Student: Our target is an SMI1/KNR4 family protein from Bacteroidota: MLKLKELREKWVIENTLYGSAADPEYLRSFQKENNVIIPEDLMTYFKSLNGTGGECTNELYEFYSIDRIVKVKDEFKNKKGIPDYKGLLAINEISKLYVFANFTFDLFVYAIKLYPDFSDENEVYILCGEKYQKIANSFSEFVELYLNDAKELYFPTRE

The starting design is an 85-residue minibinder: MKKYDSTVFVFRVNGKAYQYVYADGKVYGPVYIDGNVVLTNELYDNVKDDAEAERKIREYLKERYDGPIELVVQESFTSEVEIKR

Predicted structure:
């Protein structure tokens, strides 16, 4: 299901395998403080690779360790840049999304929906300024898109 | 900070991505800052539109790298940015 081995291999090749297993106590605290359940695939990822260690890949992706995972609202409420994400912050559909990665210094942001109870799906969205779109139903599905450089990782050009 | 119409270009060459920003008639090279974008590395001036910006960036990349140059992203925004002259 989760292609963790392939993900590790990619980051070895790119010399960005700098993450280290998350502290189990931090994972428990995160779930309690945010009133969420981390799905098993994402939990496995945090307990092993746990992001790119504060580095960007050659393709300019940065995957976050658990200590950087915050709600989209909290990540962007005080930030300015290209693009500007403030137009999304009041939208209910994105209110329970947690940022776990970005492409090219927040040009695109990837966020996963976390629920207070067990869920069969944890939707992943791509965000770009005021635009958003669901692109996967789990972290595992997102990783497959990423490993295949799938078109879903990008918004089409502005019309 | 000022609001500008800008276009972000991301190219890929030999598996590595490069970001450029076209704003205010100028093309800027890669921008790396803590939480905000600052345009400081002017590469070209008097660039009239996105098409010319793309051509200029491709010329810049061809001068520095061997291999196919793939345009991965072209996105336009009106955003607040800091431009250092």
């Amino acid at each position: 299901m989760l292609k963790l081995k392939e993900l590790r291999e990619k980051w070895v090749i790119e010399n960005t395998l700098y993450g280290s297993a998350a502290d189990p106590e931090y994972l428990r605290s995160f779930q309690k403080e945010n009133n969420v359940i981390i799905p098993e695939d994402l939990m496995t990822y945090f307990k092993s690779l746990n992001g790119t260690g504060g580095e960007c890949t050659n393709e300019l992706y940065e995957f976050y360790s658990i200590d950087r995972i915050v709600k989209v609202k909290d990540e962007f409420k005080n930030k300015k840049g290209i693009p500007d994400y403030k137009g999304l912050l009041a939208i209910n559909e994105i209110s329970k999304l947690y940022v776990f990665a970005n492409f090219t210094f927040d040009l695109f942001v990837y966020a996963i929906k976390l629920y207070p109870d067990f869920s069969d799906e944890n939707e992943v969205y791509i965000l770009c300024g005021e635009k958003y779109q669901k692109i996967a139903n789990s972290f595992s599905e997102f990783v497959e898109l990423y490993l295949n450089d799938a078109k879903e990782l990008y918004f089409p050009t502005r019309e | 900070m000022k609001k500008y119409d800008s276009t972000v270009f991301v190219f890929r060459v030999n598996g590595k991505a490069y970001q450029y920003v076209y704003a205010d008639g100028k093309v800027y090279g890669p921008v790396y800052i803590d939480g905000n974008v600052v345009l400081t590395n002017e590469l070209y001036d008097n660039v009239k539109d996105d098409a010319e910006a793309e051509r200029k960036i491709r010329e810049y990349l061809k001068e520095r790298y061997d291999g196919p140059i793939e345009l991965v992203v072209q996105e336009s925004f009106t955003s607040e940015v800091e431009i250092k002259r």

How does it sit?

Tutor: All structures and outcomes here are predictions, with no measured affinities behind them. Binder V8, V10, V73 and F77 cover a largely hydrophobic target surface including F103, L107, F108 and I82. Binder A17 makes a backbone hydrogen bond with target N58, while binder R12, E75 and E80 form salt bridges with target D149, K131 and K80, respectively. This design is our first template.

Student: Does R12I give the target a stronger partner than the template?

Tutor: No, a weaker one is predicted. In strand 1, arginine pairs with target D149 and hydrogen-bonds to Y154. Isoleucine can do neither and only grazes target E59, which probably explains the loss.

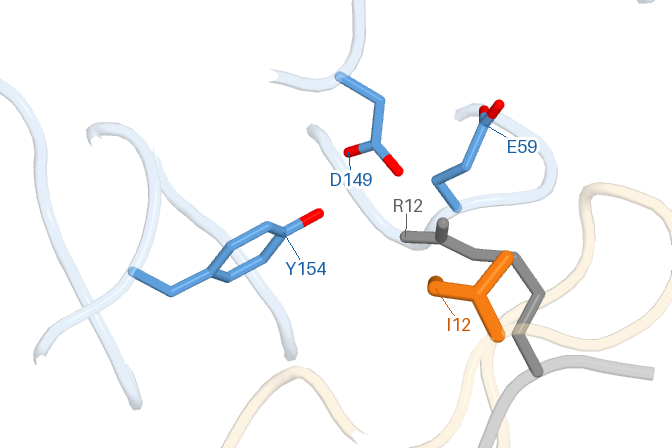
R12I near target E59, D149 and Y154, with the old side chain gray, the new one orange and target residues blue. Throughout, dashed lines are the polar contacts of just the one model drawn; the text counts only contacts that most of the models share.

Student: Will G15L let the binder engage more strongly?

Tutor: No, far less strongly, the model suggests. This loop glycine lies at the fringe of target N58 and E59, and the mutant has no reliable pose. Leucine may crowd the site or strain a turn that needs glycine.

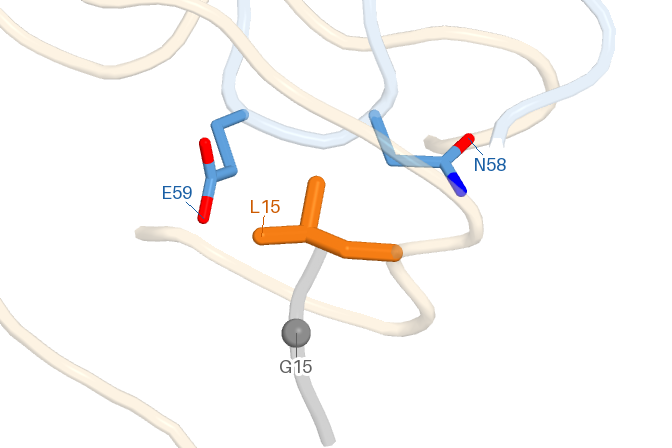
G15L laid onto the template's pose, beside target N58 and E59.

Student: Does the K16S, Q19H, V72M mutant hold on as well as before?

Tutor: Yes, and even better by prediction, so it becomes the template. In strand 2, S16 largely gives up lysine's contact with target N58, while H19 extends glutamine's packing from target T104 to L60 and F105. In strand 4, M72 reaches target F103 as well as Y154. Broader packing may help, though no mutation can be credited alone.

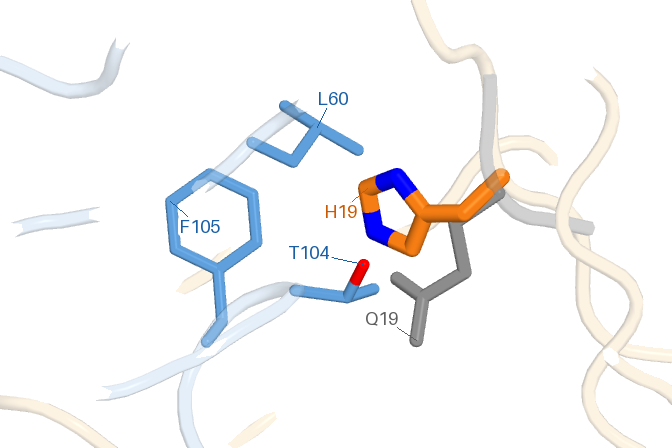
Q19H with target L60, T104 and F105.

Student: What happens to binding with M72I?

Tutor: It probably deteriorates. Methionine rests against target F103 and Y154, whereas isoleucine scarcely reaches either. A long, flexible chain seems to suit these rings better than a branched one.

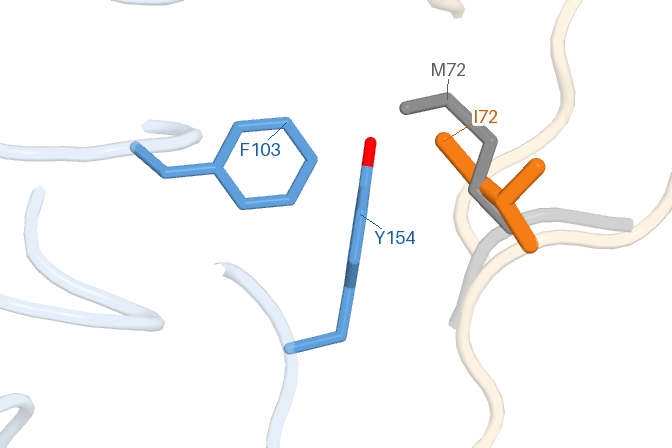
M72I with target F103 and Y154.

Student: Would swapping the template for V10N, R12S, V37F improve our hit?

Tutor: No, a large predicted setback, with no dependable pose. The mutations put a polar group against target F103 and T104, remove arginine's salt bridges to target E59 and D149, and enlarge a loop residue beside target G81 and I82. Any could contribute.

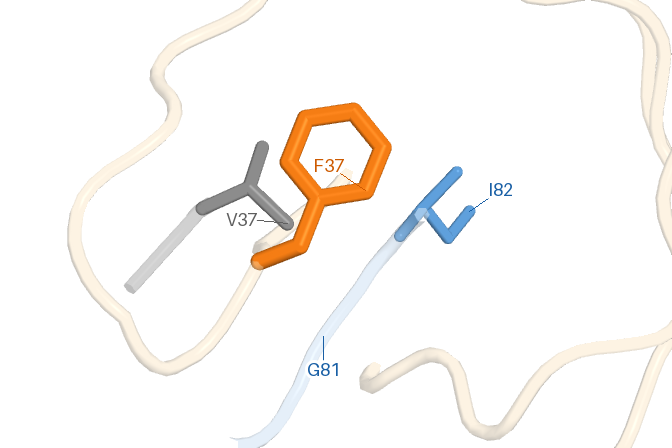
V37F with target G81 and I82.

Student: Can Y32K, E75K, S79A be regarded as beneficial?

Tutor: No, it is predicted to be very detrimental. K75 lies against target F108 and F155, replacing glutamate's salt bridge to K131 with a potentially repulsive charge. A79 loses serine's hydrogen bond to the target's G81 backbone. Loop position 32 has no steady contact either way, and the effects cannot be separated.

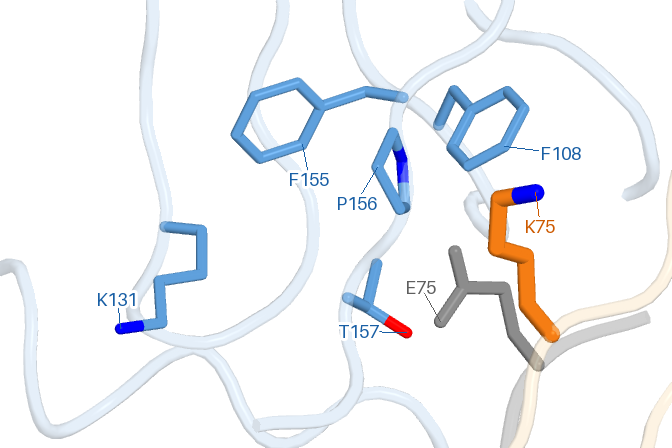
E75K with target F108, K131, F155, P156 and T157.

Student: Does S16V, G35D, F77L make a stronger partner?

Tutor: No, a weaker one in the model. V16 packs against target N58, and loop position 35 still only brushes target K79 and K80. In strand 4, phenylalanine spans target I82, P83, L107 and C128, but leucine keeps only P83, making it my main suspect.

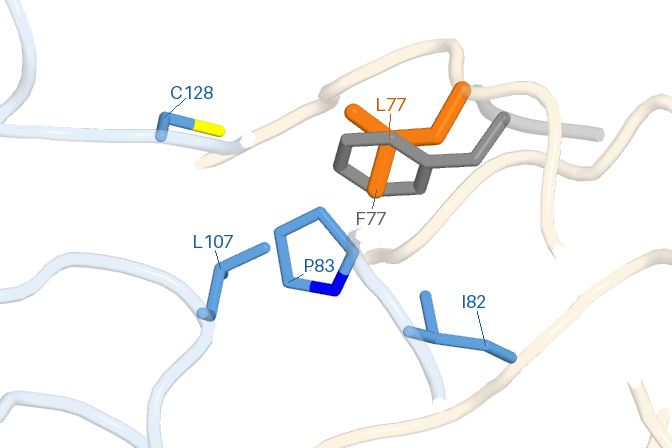
F77L with target I82, P83, L107 and C128.

Student: Will M72L, F77H, S79N engage more strongly?

Tutor: No, less strongly, as computed. L72 loses target F103, and the smaller, more polar H77 loses target L107 and C128. N79 shifts its hydrogen bond from the target's G81 backbone to that of D84. Thinner hydrophobic packing is a plausible cause.

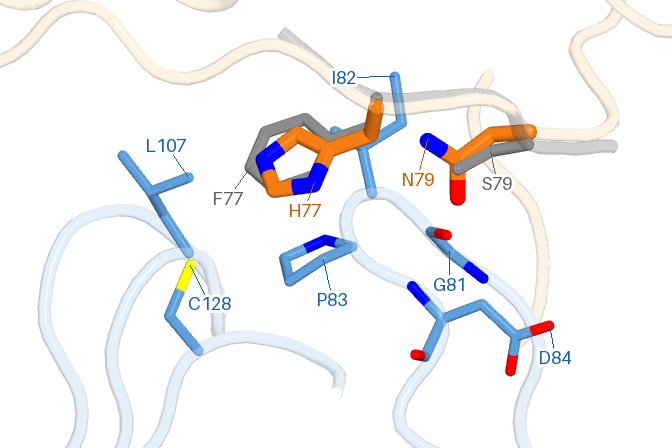
F77H and S79N with target G81, I82, P83, D84, L107 and C128.

Student: Does the S6K, S79M mutant hold on as well?

Tutor: No, it is expected to hold less well. K6, in strand 1, loses a marginal contact with target I82. M79 loses serine's hydrogen bond and I82 packing, and neighbouring binder E80 and V81 lose contacts too. Methionine may fit this target loop poorly.

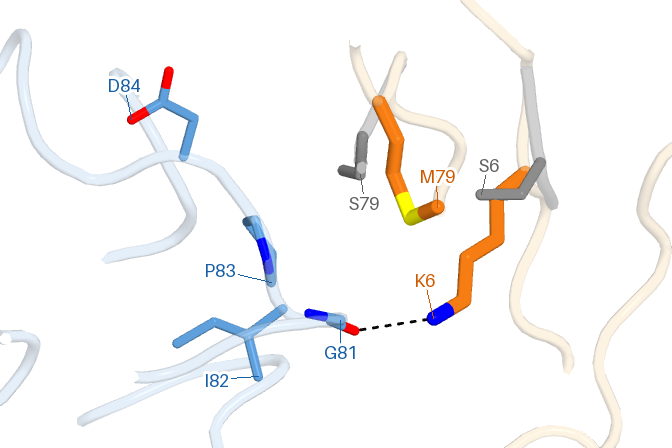
S79M and S6K with target G81, I82, P83 and D84.

Student: What happens with V10E, R12P?

Tutor: Binding probably deteriorates sharply, and no pose is trustworthy. Glutamate would put charge against target F103, where valine packs. Proline removes arginine's salt bridges and may disrupt strand 1.

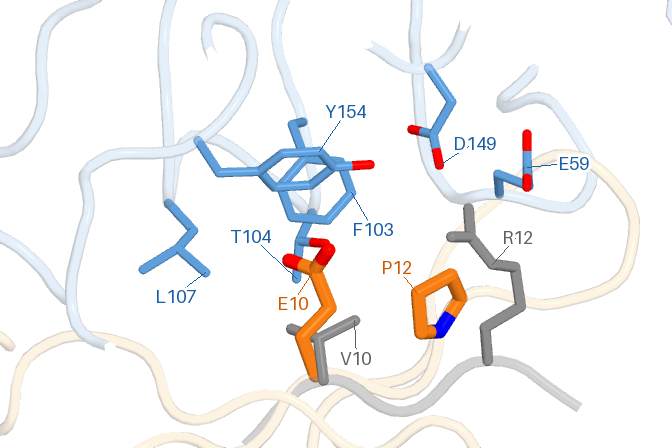
R12P and V10E laid onto the template's pose, with target E59, F103, T104, L107, D149 and Y154.

Student: Would V73I, Q74L, S79A improve our hit?

Tutor: No, the prediction is a major setback, without a credible pose. V73 nestles among target F103, L107 and F108, where isoleucine might be too large. But Q74, which skims target T157, also changes, and serine's hydrogen bond goes, so the cause stays open.

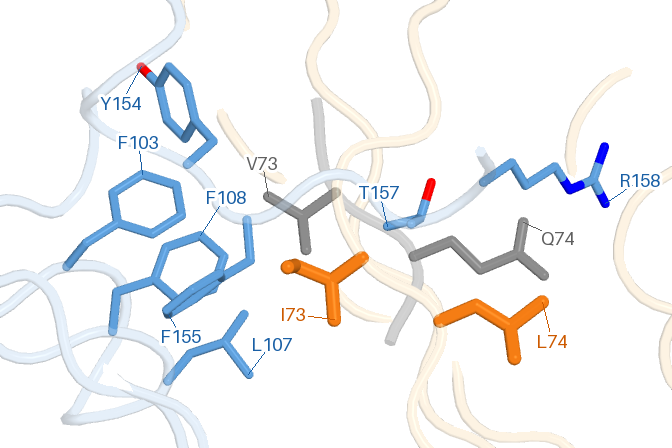
V73I and Q74L with target F103, L107, F108, Y154, F155, T157 and R158.

Student: Is E75L beneficial?

Tutor: Yes, it is predicted to be, and it becomes the template. Leucine trades the salt bridge with target K131 and contact with T157 for packing against F108. Binder Q74 also gains a backbone hydrogen bond with target R158. Covering an aromatic ring apparently outweighs the charge pair.

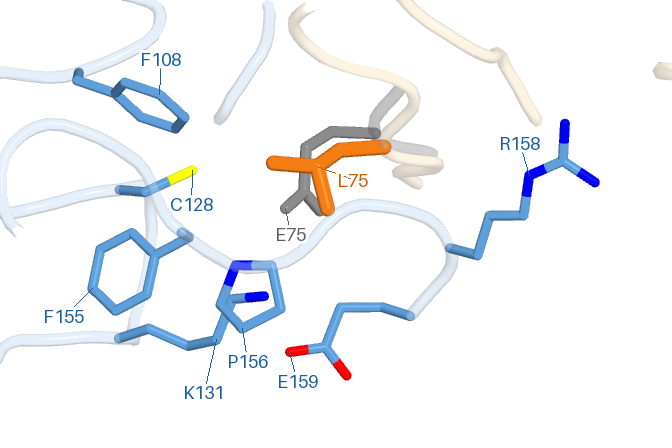
E75L with target F108, C128, K131, F155, P156, R158 and E159.

Student: Does Y28F, V31I make a stronger partner?

Tutor: Yes, a stronger one by prediction, and we carry both forward. Neither position, in strand 3 and the following loop, steadily touches the target before or after. Binder V21 and N36 gain contacts with target I82, while some with T157 and R158 disappear. Any effect seems indirect.

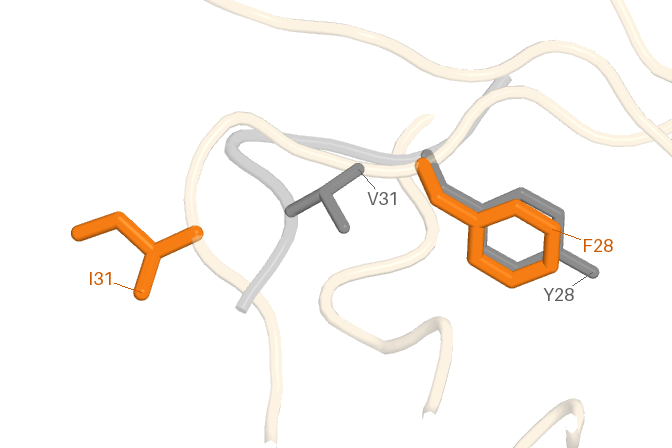
Y28F and V31I, with no target residue close enough to be drawn.

Student: Will L75Y engage more strongly?

Tutor: No, much less strongly in the model. Tyrosine keeps target F108, adds C128 and F155, and hydrogen-bonds to K131, yet binder V21 and N36 lose target I82. The bulky ring may shift the binder, so more local contact need not help.

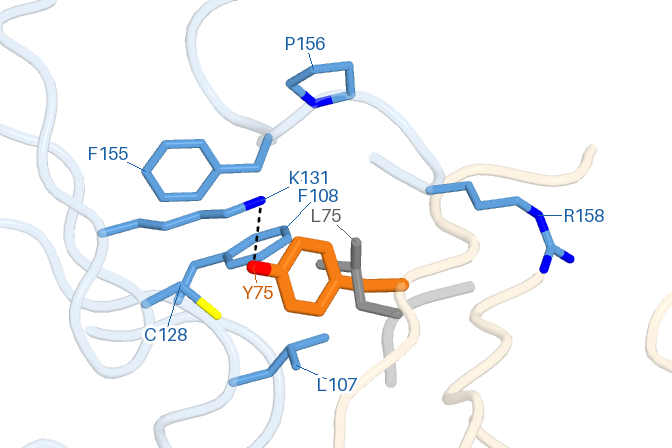
L75Y with target L107, F108, C128, K131, F155, P156 and R158.

Student: Does the H19Q, Q74D, S79A mutant hold on as well?

Tutor: No, its predicted hold is weaker. Q19 only brushes target T104 and F105, where histidine packs. D74 gains a salt bridge to target R158 but loses the backbone hydrogen bonds involving T157 and R158, and A79 loses its bond to target G81. The new charge pair seems insufficient compensation.

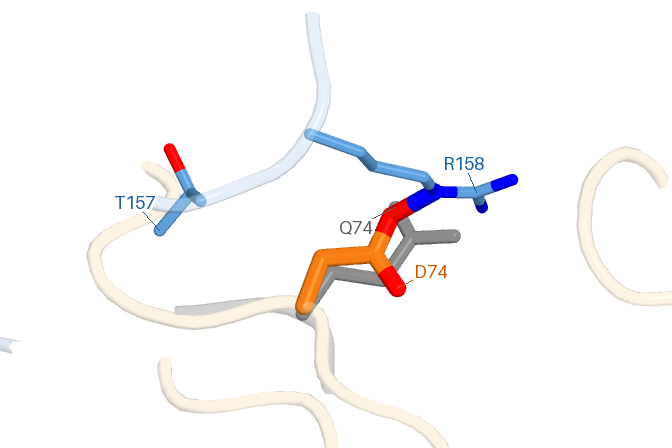
Q74D with target T157 and R158.

Student: What happens with R12L, S79W, V81M?

Tutor: Binding probably deteriorates greatly. L12 forfeits the salt bridges to target E59 and D149. W79 still meets target I82 but loses the G81 hydrogen bond, and M81 gives up most of valine's packing on that loop. Lost charge and added bulk could both matter.

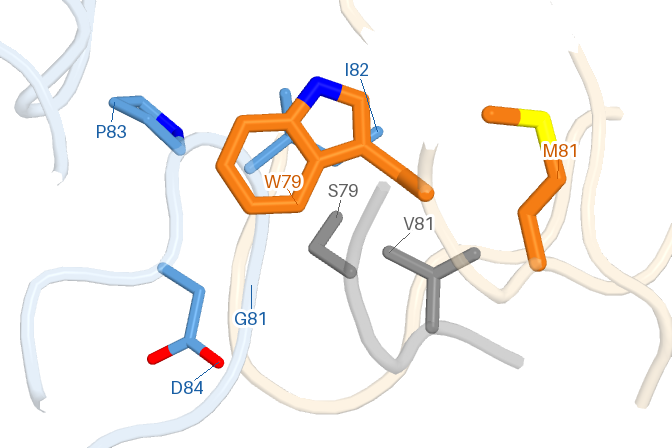
S79W and V81M with target G81, I82, P83 and D84.

Student: Would A17I improve our hit?

Tutor: No, a computed setback. In strand 2, isoleucine keeps target E59 and L60 and adds F103, but loses alanine's backbone hydrogen bond with N58. Binder R12 also loses target E59. The larger side chain may push the backbones apart.

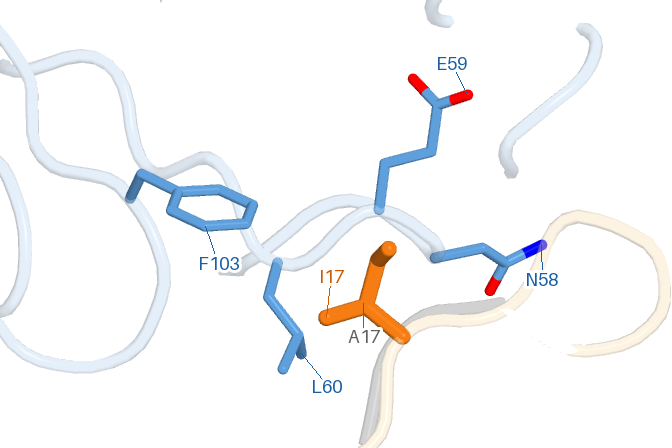
A17I with target N58, E59, L60 and F103.

Student: Can H19Q, Q74K be regarded as beneficial?

Tutor: No, it is predicted to be detrimental. Q19 keeps target T104 but loses F105. K74 retains its backbone hydrogen bonds, but stops packing against target T157 and brings positive charge near R158. Binder V21 and N36 also lose target I82. Either mutation could be responsible.

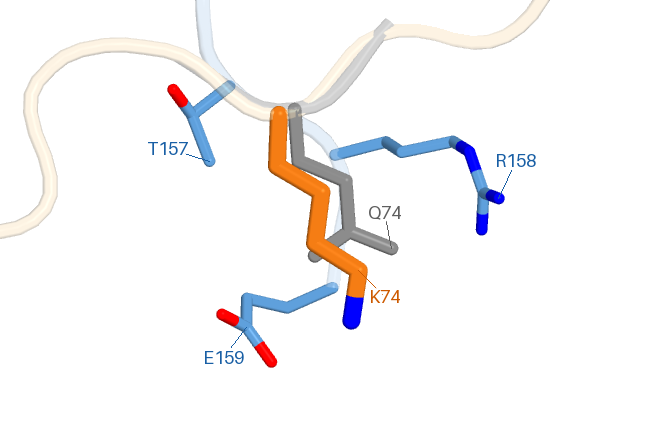
Q74K with target T157, R158 and E159.

Student: Which design is best overall?

Tutor: The template carrying K16S, Q19H, Y28F, V31I, V72M and E75L, predicted to bind far better than the start and with a confidently modelled interface: MKKYDSTVFVFRVNGSAYHYVYADGKVFGPIYIDGNVVLTNELYDNVKDDAEAERKIREYLKERYDGPIELMVQLSFTSEVEIKR

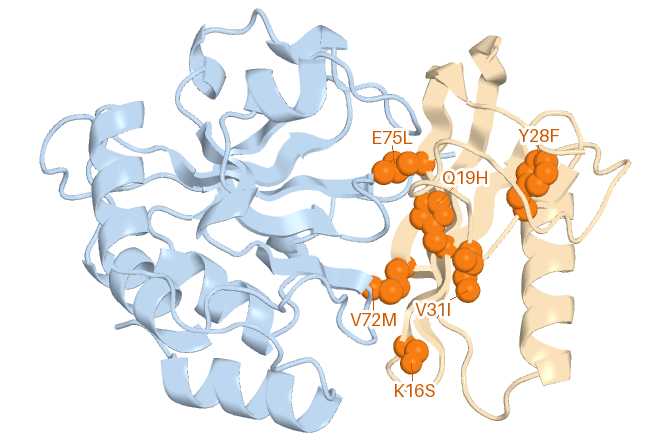
The final complex, with the target pale blue, the binder pale orange and side chains that differ from the start as orange spheres.

Student: So what does this target want from a binder?

Tutor: The predictions favor well-fitted hydrophobic side chains over the target's F103, L107, F108 and I82: binder V8, V10 and V73, flexible M72, medium-sized L75 and aromatic F77. Around these, they favor R12 against the target's acidic E59 and D149, a small A17 that permits backbone pairing with target N58, and glycine at 15. H19 against target F105, Q74 along target T157 and R158, and S79 bonding to target G81 also look worth keeping, as do V10, V73 and F77, though all of these were changed only in combination.

The predictions argue against removing the charge at binder position 12, branching at 72, and extra bulk at 15 or 17 or a tyrosine at 75. Less certainly, they disfavor polar residues at 10, smaller ones at 77 and large ones at 79. An added contact seems to help only if the rest of the interface stays well seated.